Designing a nanobody against an AraC-type transcriptional regulator

A histidine on one of the target's helices offers a binder both a flat ring to lean against and nitrogens for hydrogen bonding, with an isoleucine and a glutamate about one turn away. The target is a putative Enterobacteriaceae transcriptional regulator with an amidase domain and an AraC-type DNA-binding domain, and the sequence here may cover only one domain. The binder is a 123-residue nanobody.

Target sequence: MKMIVEPSGGSIAAPTTRLHIGLLLWPRFSLLALSGLMEALRNAAKCEKTRAFDITLISEHPDIPLCSNVGVSIRPDAAHAPPENFNYVAVIGGGLKYLAQGYPGDREYLAHAHHMNVPLIGIGTGSFVLAQEGLLNERRASIHPFHLEIFQHAFPQVYAEQGYDFINEGDVLTCPGGISTNYSGH

Starting nanobody: QVQLQESGGGLVQAGDSLRLSCAASGRTLGILSVGWFRQAPGKEREFVAASFSRTEYADSVKGRFTISRNNAKNTVYLQMNSLKPEDTAVYYCVARAPDVTDWTSDPDEYSYWGQGTQVTVSS

Predicted starting complex, target first:
Amino acid sequence: MKMIVEPSGGSIAAPTTRLHIGLLLWPRFSLLALSGLMEALRNAAKCEKTRAFDITLISEHPDIPLCSNVGVSIRPDAAHAPPENFNYVAVIGGGLKYLAQGYPGDREYLAHAHHMNVPLIGIGTGSFVLAQEGLLNERRASIHPFHLEIFQHAFPQVYAEQGYDFINEGDVLTCPGGISTNYSGH
Amino acid sequence: QVQLQESGGGLVQAGDSLRLSCAASGRTLGILSVGWFRQAPGKEREFVAASFSRTEYADSVKGRFTISRNNAKNTVYLQMNSLKPEDTAVYYCVARAPDVTDWTSDPDEYSYWGQGTQVTVSS
Repeated sequence: MKMIVEPSGGSIAAPTTRLHIGLLLWPRFSLLALSGLMEALRNAAKCEKTRAFDITLISEHPDIPLCSNVGVSIRPDAAHAPPENFNYVAVIGGGLKYLAQGYPGDREYLAHAHHMNVPLIGIGTGSFVLAQEGLLNERRASIHPFHLEIFQHAFPQVYAEQGYDFINEGDVLTCPGGISTNYSGH
Repeated sequence: QVQLQESGGGLVQAGDSLRLSCAASGRTLGILSVGWFRQAPGKEREFVAASFSRTEYADSVKGRFTISRNNAKNTVYLQMNSLKPEDTAVYYCVARAPDVTDWTSDPDEYSYWGQGTQVTVSS
């Protein structure tokens, strides 16, 4: 599925920048988190009007559909491209019990992208994937309250926090994934 | 994938101590909740101890057994003190999702099991 996010409506001029996002989806990924990412990028494109976003769904096994947490399956767009082809590489996770079932090549790709100075985005339990690869050490990370205690125990070298829509450390960004009863009280 | 290998079983006398090891290969144990089950001859498999964010023990082993983890070696240990003949069993290492809340429940199909190590405690 090739996803393209354009600035909204009647634009007088074409976007001046086009940002490419490589997206990895973990087994049983959160469909809500994916939808939240796409909506956030669409809103950013509308607000700036000079930006567009291309999302390429990549996988070590591009012939195998990726199944979401609610049974919707998505076919990857491509195999791993060189990470420097992307402005960002993002990862969306699912339930914690499925984290170990991610493809080894997808994990290696995240580490490789980081080595090539491509900024990484951990969405939902995607932040656990980044932390497992040692990519969040000594960084602040925005973690869903439901997972915060488990995350802090597993990754004591990460400055895990709750209550933020996202935290941007420059080389890594983390977002709790759009599921939030903790935001309903505002 | 995660593969688990137990070691450290053997024959000991009542009152002795023994330390079991569960070494993992593949990804780090850092996010997995790891525990021990045991099965005596002719009996149902039973929970012994588990550790991750919260440590839990079966009542029959509290105060005698201690579970610990060495992240550098990707290994979980079960220190068994004051062993009794009724501790005789095959001991299995099990790795489960970190958010498991009831370790006495049967592990699901996504759990990782070792092959077991025999512990025999003679009178």

All structures and binding effects here are computed, and none has been tested by experiment. Residues are numbered sequentially along each chain, without an antibody numbering scheme.

That histidine is the target's His153, and the nanobody's CDR2 starts out against it. CDR1 lies by the target's Leu99 and Phe155, and CDR3 by its Leu96, Lys97 and Tyr98. Each mutant is made from, and compared with, the best design up to that point, called the reference.

Q: What does Ser53Asp do in CDR2?

A: It is predicted to diminish binding. The binder's Ser53 rests against the target's His153, whereas the mutant cannot be placed reliably on the target. The target's Glu149 is nearby, so repulsion between two carboxylates is a plausible cause. Serine stays.

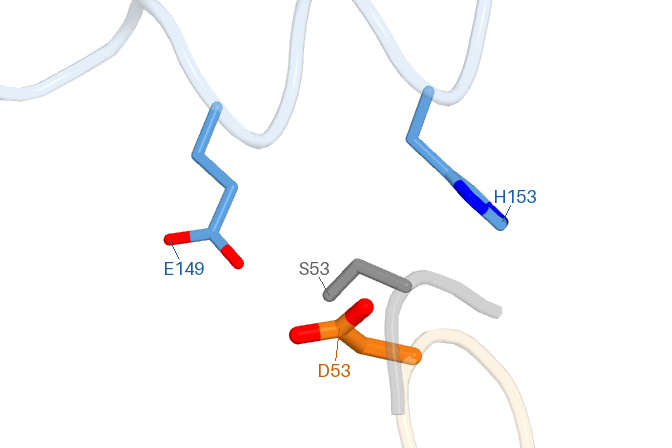
Ser53Asp near the target's Glu149 and His153, with the old side chain in gray, the new one in orange and target residues in blue. Dashes in these pictures mark polar contacts in a single prediction; only those that persist from model to model count as bonds in the text.

Q: How does Gly30Asn in CDR1 fare?

A: This replacement is expected to enhance affinity. The binder's Gly30 only grazes the target's Ala154, while asparagine lightly brushes both Ala154 and Phe155. A small polar side chain may suit this edge of the site, though such faint contacts explain little. The mutant becomes the reference.

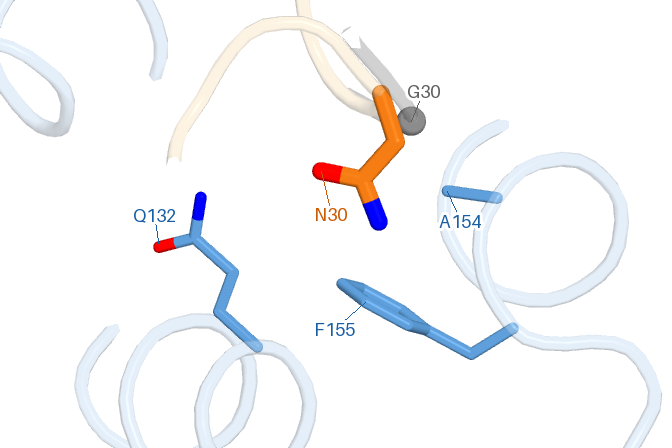
Gly30Asn with the target's Gln132, Ala154 and Phe155.

Q: What about Asn30His at the same position?

A: Histidine is expected to reduce affinity. Its ring sits more firmly against the target's Ala154 and Phe155 than asparagine does, so closer contact does not guarantee a better design, and the contacts leave the loss unexplained. Asn30 is kept.

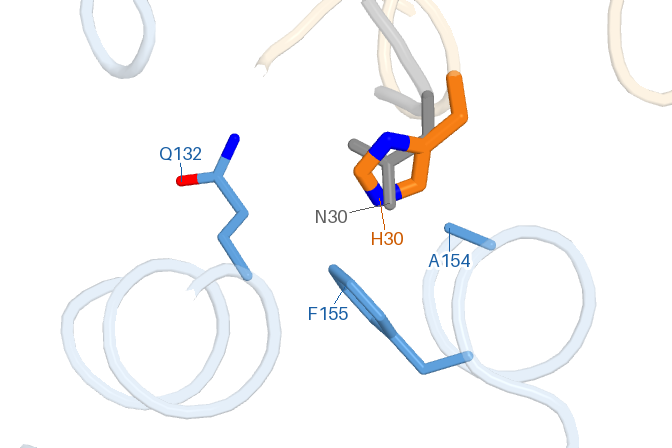
Asn30His with the target's Gln132, Ala154 and Phe155.

Q: What happens with Phe52Tyr in CDR2?

A: Binding is predicted to diminish. The binder's Phe52 lies against the target's Ile150 and His153, and its backbone forms a hydrogen bond to that histidine. With tyrosine, no dependable arrangement of the complex emerges. The added hydroxyl may be hard to accommodate in this reference, which keeps its phenylalanine.

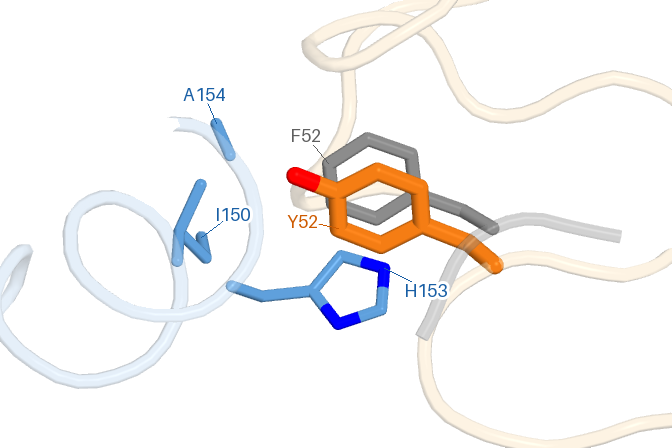
Phe52Tyr beside the target's Ile150, His153 and Ala154.

Q: What is the effect of Tyr112Phe in CDR3?

A: Predicted binding is essentially unchanged. Either ring at binder position 112 leans on the target's Ala100, which suggests that the hydroxyl contributes little here. The reference retains Tyr112.

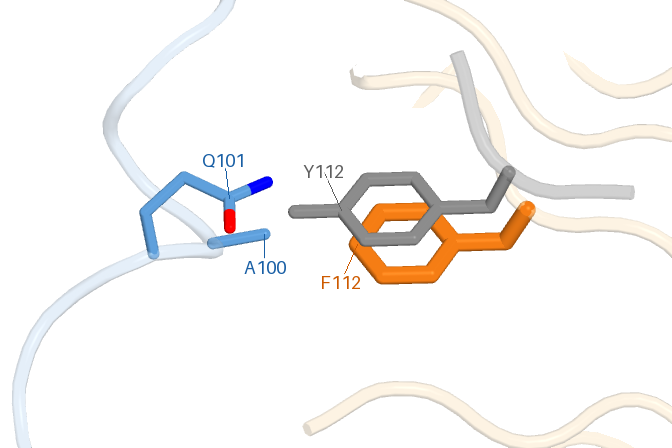
Tyr112Phe near the target's Ala100 and Gln101.

Q: How does Ser53Ile in CDR2 turn out?

A: Isoleucine is predicted to boost binding. Where the binder's serine reaches only the target's His153, the branched hydrocarbon also meets Glu149 and Ile150. It probably covers more of this helix face without bringing a negative charge toward the glutamate, as aspartate would. Ile53 is carried forward.

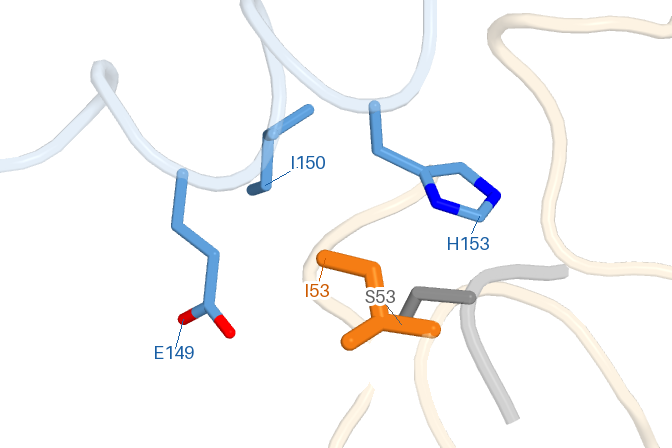
Ser53Ile against the target's Glu149, Ile150 and His153.

Q: What does Val34Met do in CDR1?

A: Affinity is expected to stay about the same. Neither valine nor the longer methionine at binder position 34 keeps up any contact with the target, consistent with one nonpolar residue standing in for another away from the interface. The reference keeps Val34.

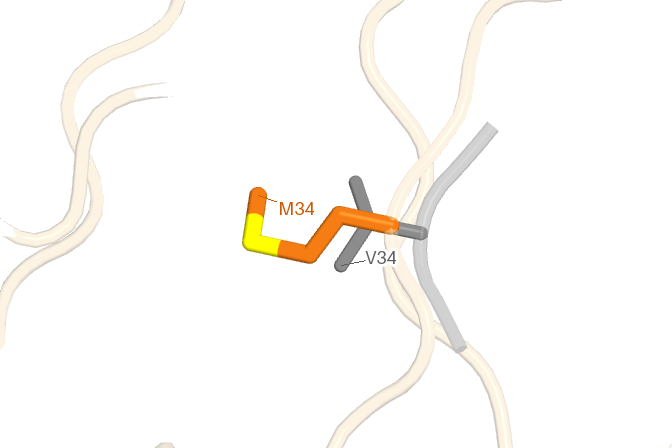
Val34Met, with no target residue close enough to be drawn.

Q: What comes of Pro98Ala in CDR3?

A: The mutant is expected to have enhanced affinity. The binder's Pro98 touches the target's Leu96 and Ile150, and alanine retains only Ile150. Elsewhere, the binder's Asn30 settles against the target's Ala154 and Phe155, its Tyr112 leaves the target's Ala100, and its Arg27 comes close to the target's like-charged Arg107.

Removing the proline ring frees the backbone, which may let the nanobody seat itself better overall despite the lost contacts. Ala98 joins the reference.

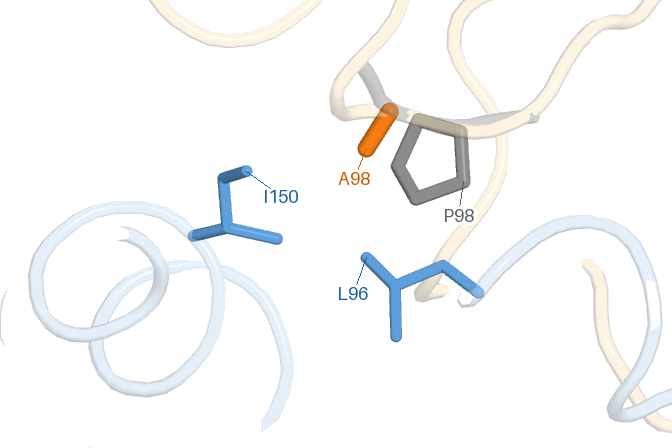
Pro98Ala beside the target's Leu96 and Ile150.

Q: How does Tyr110Asp in CDR3 compare?

A: It is predicted to diminish binding. The binder's Tyr110 lies along the target's Lys97 and Tyr98. Aspartate still touches the lysine and forms a salt bridge with it, but gives up Tyr98. The binder's Tyr112 gains hydrogen bonds to the target's Lys97 backbone and Gln101, while the binder's Asp99 loses its contact with the target's Phe146 and its hydrogen bond to His147.

The new polar pairings apparently do not repay these losses. Tyr110 stays.

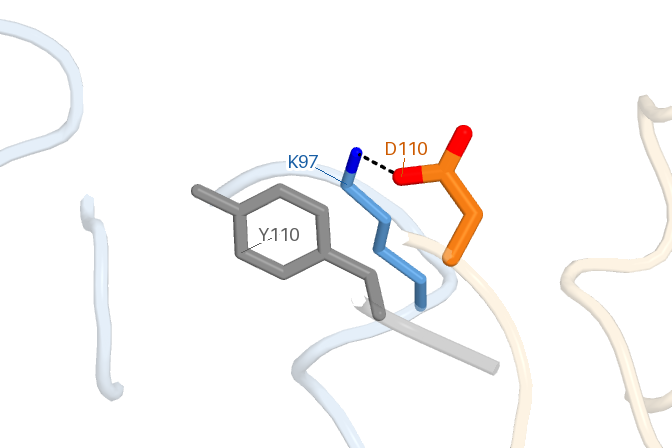
Tyr110Asp at the target's Lys97, with the old binder laid onto the new pose.

Q: And Asp99Tyr, in the same loop?

A: A large reduction in affinity is expected. The binder's Asp99 fits against the target's Leu96 and Phe146 and forms a hydrogen bond with His147. The mutant has no trustworthy placement on the target. A bulky ring probably crowds this spot and cannot reproduce the short carboxylate's hydrogen bond. Asp99 is retained.

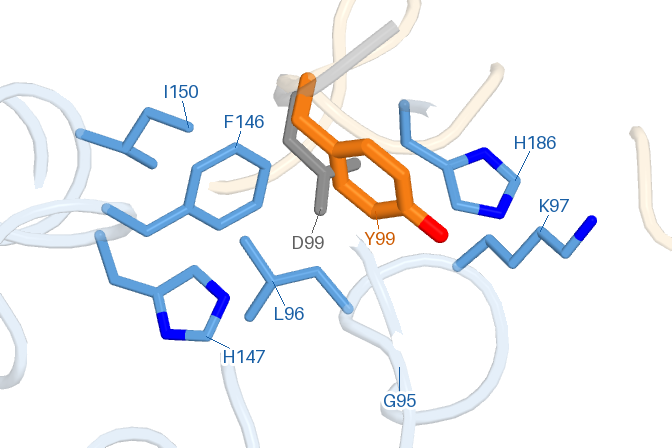
Asp99Tyr among target residues including Leu96, Phe146, His147 and Ile150.

Q: What does Val100Ile do in CDR3?

A: No appreciable change in binding is predicted. Binder position 100 has no lasting contact with the target as either valine or isoleucine, so the extra carbon seems to have nothing there to act on. Val100 remains.

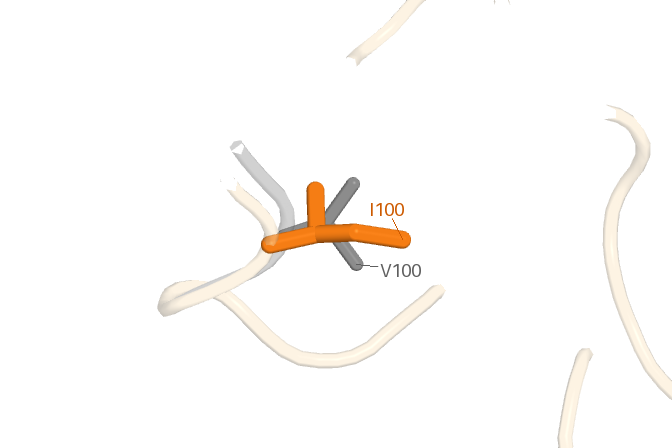
Val100Ile, with no target residue within drawing range.

Q: What is the result of Ile31Arg in CDR1?

A: This replacement is predicted to diminish binding sharply. The binder's Ile31 nestles among the target's Leu99, Phe128 and Phe155, and with arginine the position of the nanobody becomes uncertain. Burying a long, charged side chain among these hydrophobic residues is likely to be costly. The reference keeps Ile31.

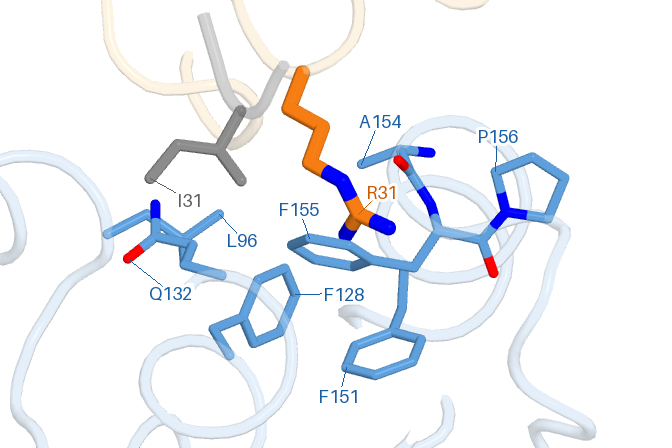
Ile31Arg near target residues including Phe128, Gln132 and Phe155, with the mutant laid onto the earlier design's pose.

Q: How does Arg27Gly in CDR1 fare?

A: Reduced affinity is expected. The binder's Arg27 forms a salt bridge with the target's Glu133, though it also sits near the positive Arg107. Glycine holds no contact with the target, and three other contacts go too: binder Thr28 with target Ala100, binder Asn30 with target Phe155, and binder Asp99 with target Phe146.

The salt bridge seems to outweigh the repulsion, and glycine may also loosen the loop. Arg27 stays.

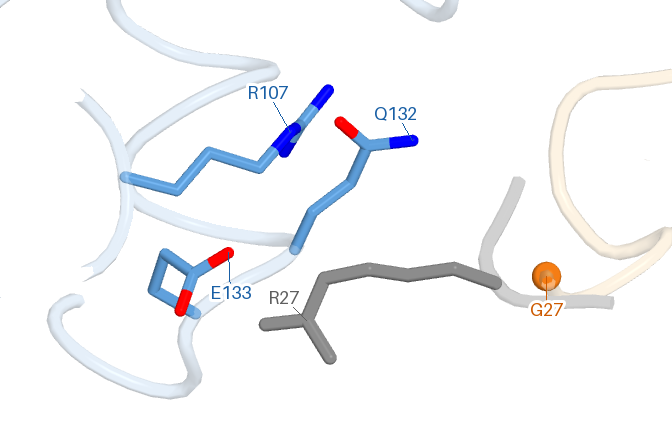
Arg27Gly near the target's Arg107, Gln132 and Glu133.

Q: What does Ile31Phe + Ala97Pro do, across CDR1 and CDR3?

A: Together they are predicted to diminish binding. The binder's Phe31 keeps the isoleucine's contacts with the target's Leu99, Phe128 and Phe155 and adds Gln132. The binder's Ala97 touches the target's Leu96 and Lys97, but proline holds only the lysine. The binder's Asp99 also parts from the target's Phe146 and loses its hydrogen bond to His147.

The larger ring could shift the nanobody, or the proline could reshape CDR3, and the paired change cannot separate the two. Neither is adopted.

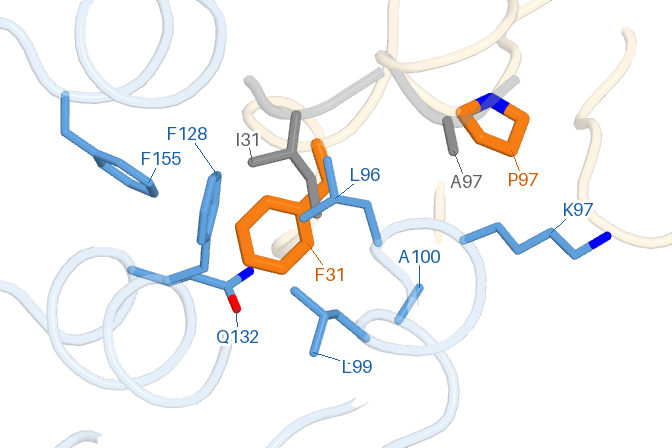
Ile31Phe + Ala97Pro with target residues including Leu96, Lys97, Leu99, Phe128 and Phe155.

Q: What about Ile31Gln in CDR1?

A: Affinity is expected to be greatly reduced. The binder's isoleucine fits against the target's Leu99, Phe128 and Phe155, while the glutamine mutant yields no convincing complex. Glutamine is uncharged yet fares as arginine does, which suggests that this patch resists polar groups generally. Ile31 is kept.

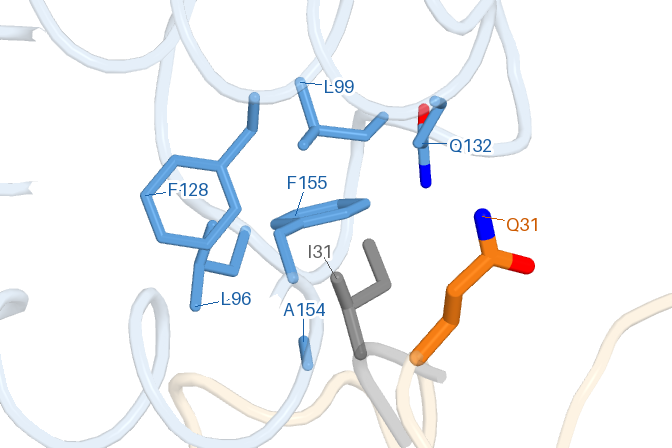
Ile31Gln near target residues including Leu99, Phe128 and Phe155, with the mutant laid onto the earlier design's pose.

Q: What happens with Tyr110Leu in CDR3?

A: Leucine is predicted to diminish binding. Like the binder's tyrosine, it touches the target's Lys97 and Tyr98, but the hydrogen bond from the binder's Asp99 to the target's His147 disappears. That bond is also lost with aspartate at position 110, so the tyrosine may help hold CDR3 in register. Tyr110 remains.

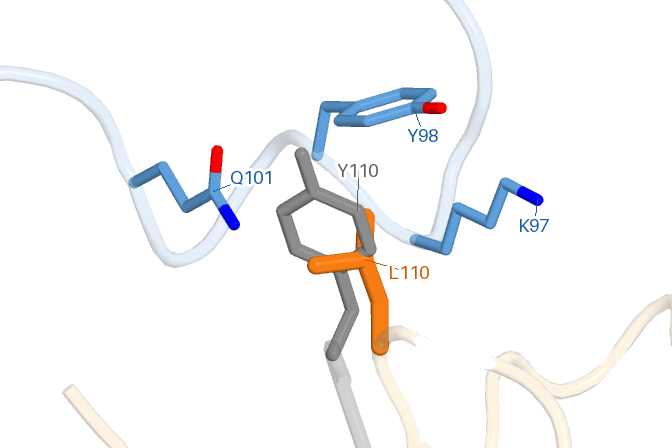
Tyr110Leu beside the target's Lys97, Tyr98 and Gln101.

Q: What does Val34Met + Phe52Tyr do, across CDR1 and CDR2?

A: The pair is predicted to boost binding. The binder's Met34, like valine, makes no sustained contact with the target. Its Tyr52 lies against the target's Ile150 and His153 just as phenylalanine does, and its Ile53 loses touch with Ile150. These contacts do not explain the gain.

On earlier references, Val34Met alone leaves predicted binding about the same and Phe52Tyr alone diminishes it. The two may cooperate, or the intervening Ser53Ile or Pro98Ala may alter what the nanobody tolerates, so neither can take the credit. Both are carried forward.

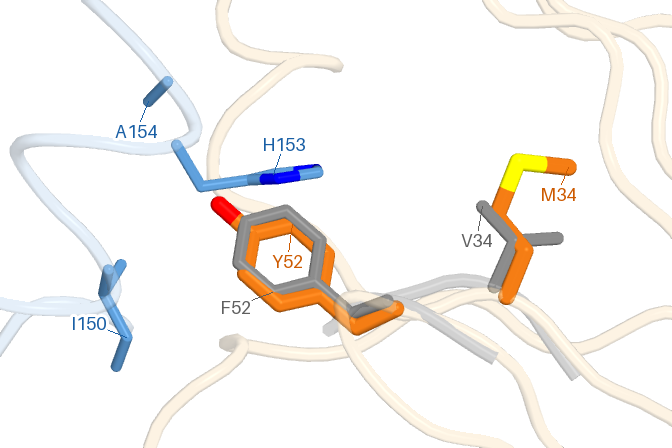
Val34Met + Phe52Tyr with the target's Ile150, His153 and Ala154.

This mutant is the best design overall, carrying Gly30Asn + Val34Met + Phe52Tyr + Ser53Ile + Pro98Ala. It is expected to have greatly enhanced affinity over the starting nanobody, and its interface is modeled with confidence.

Final nanobody: QVQLQESGGGLVQAGDSLRLSCAASGRTLNILSMGWFRQAPGKEREFVAASYIRTEYADSVKGRFTISRNNAKNTVYLQMNSLKPEDTAVYYCVARAADVTDWTSDPDEYSYWGQGTQVTVSS

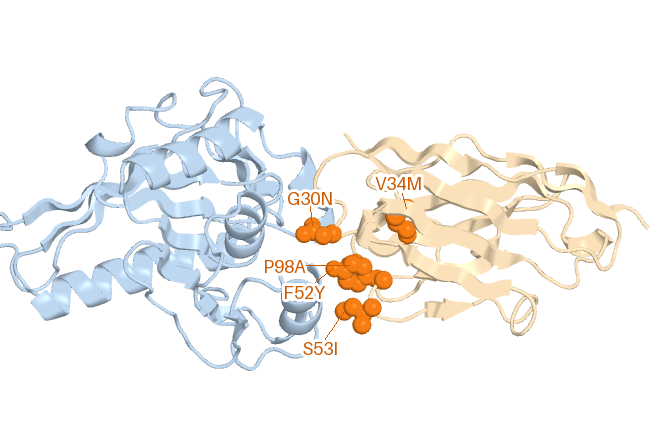
The final complex, with the target in pale blue, the binder in pale orange and side chains that differ from the start as orange spheres.

Q: What does this target want from a binder?

A: The predictions favor a hydrophobic side chain such as isoleucine at binder position 31, against the target's Leu99, Phe128 and Phe155, and a short aspartate at 99 to hydrogen bond with the target's His147. Around the target's His153, they favor an aromatic ring at binder position 52 and isoleucine at 53. Tyrosine is favored at 52 only in a design that also has Met34, Ile53 and Ala98.

They also favor the binder's Tyr110 along the target's Lys97 and Tyr98, its Arg27 paired with the target's Glu133, and its small Ala98 by the target's Ile150. The binder's Asn30 suits the edge, where it ends up hydrogen bonded to the backbone of the target's Ala154. Salt bridges from binder Arg54 to target Glu149 and from binder Asp108 to target Lys97 add to the modeled interface, though no mutant probes them. Conservative replacements at binder positions 100 and 112 make little predicted difference.

In the binder, the predictions weigh most heavily against polar or charged residues at 31 and a bulky ring at 99. They also discourage aspartate at 53, histidine at 30, glycine at 27, and aspartate or leucine at 110, even where such a change brings a new contact.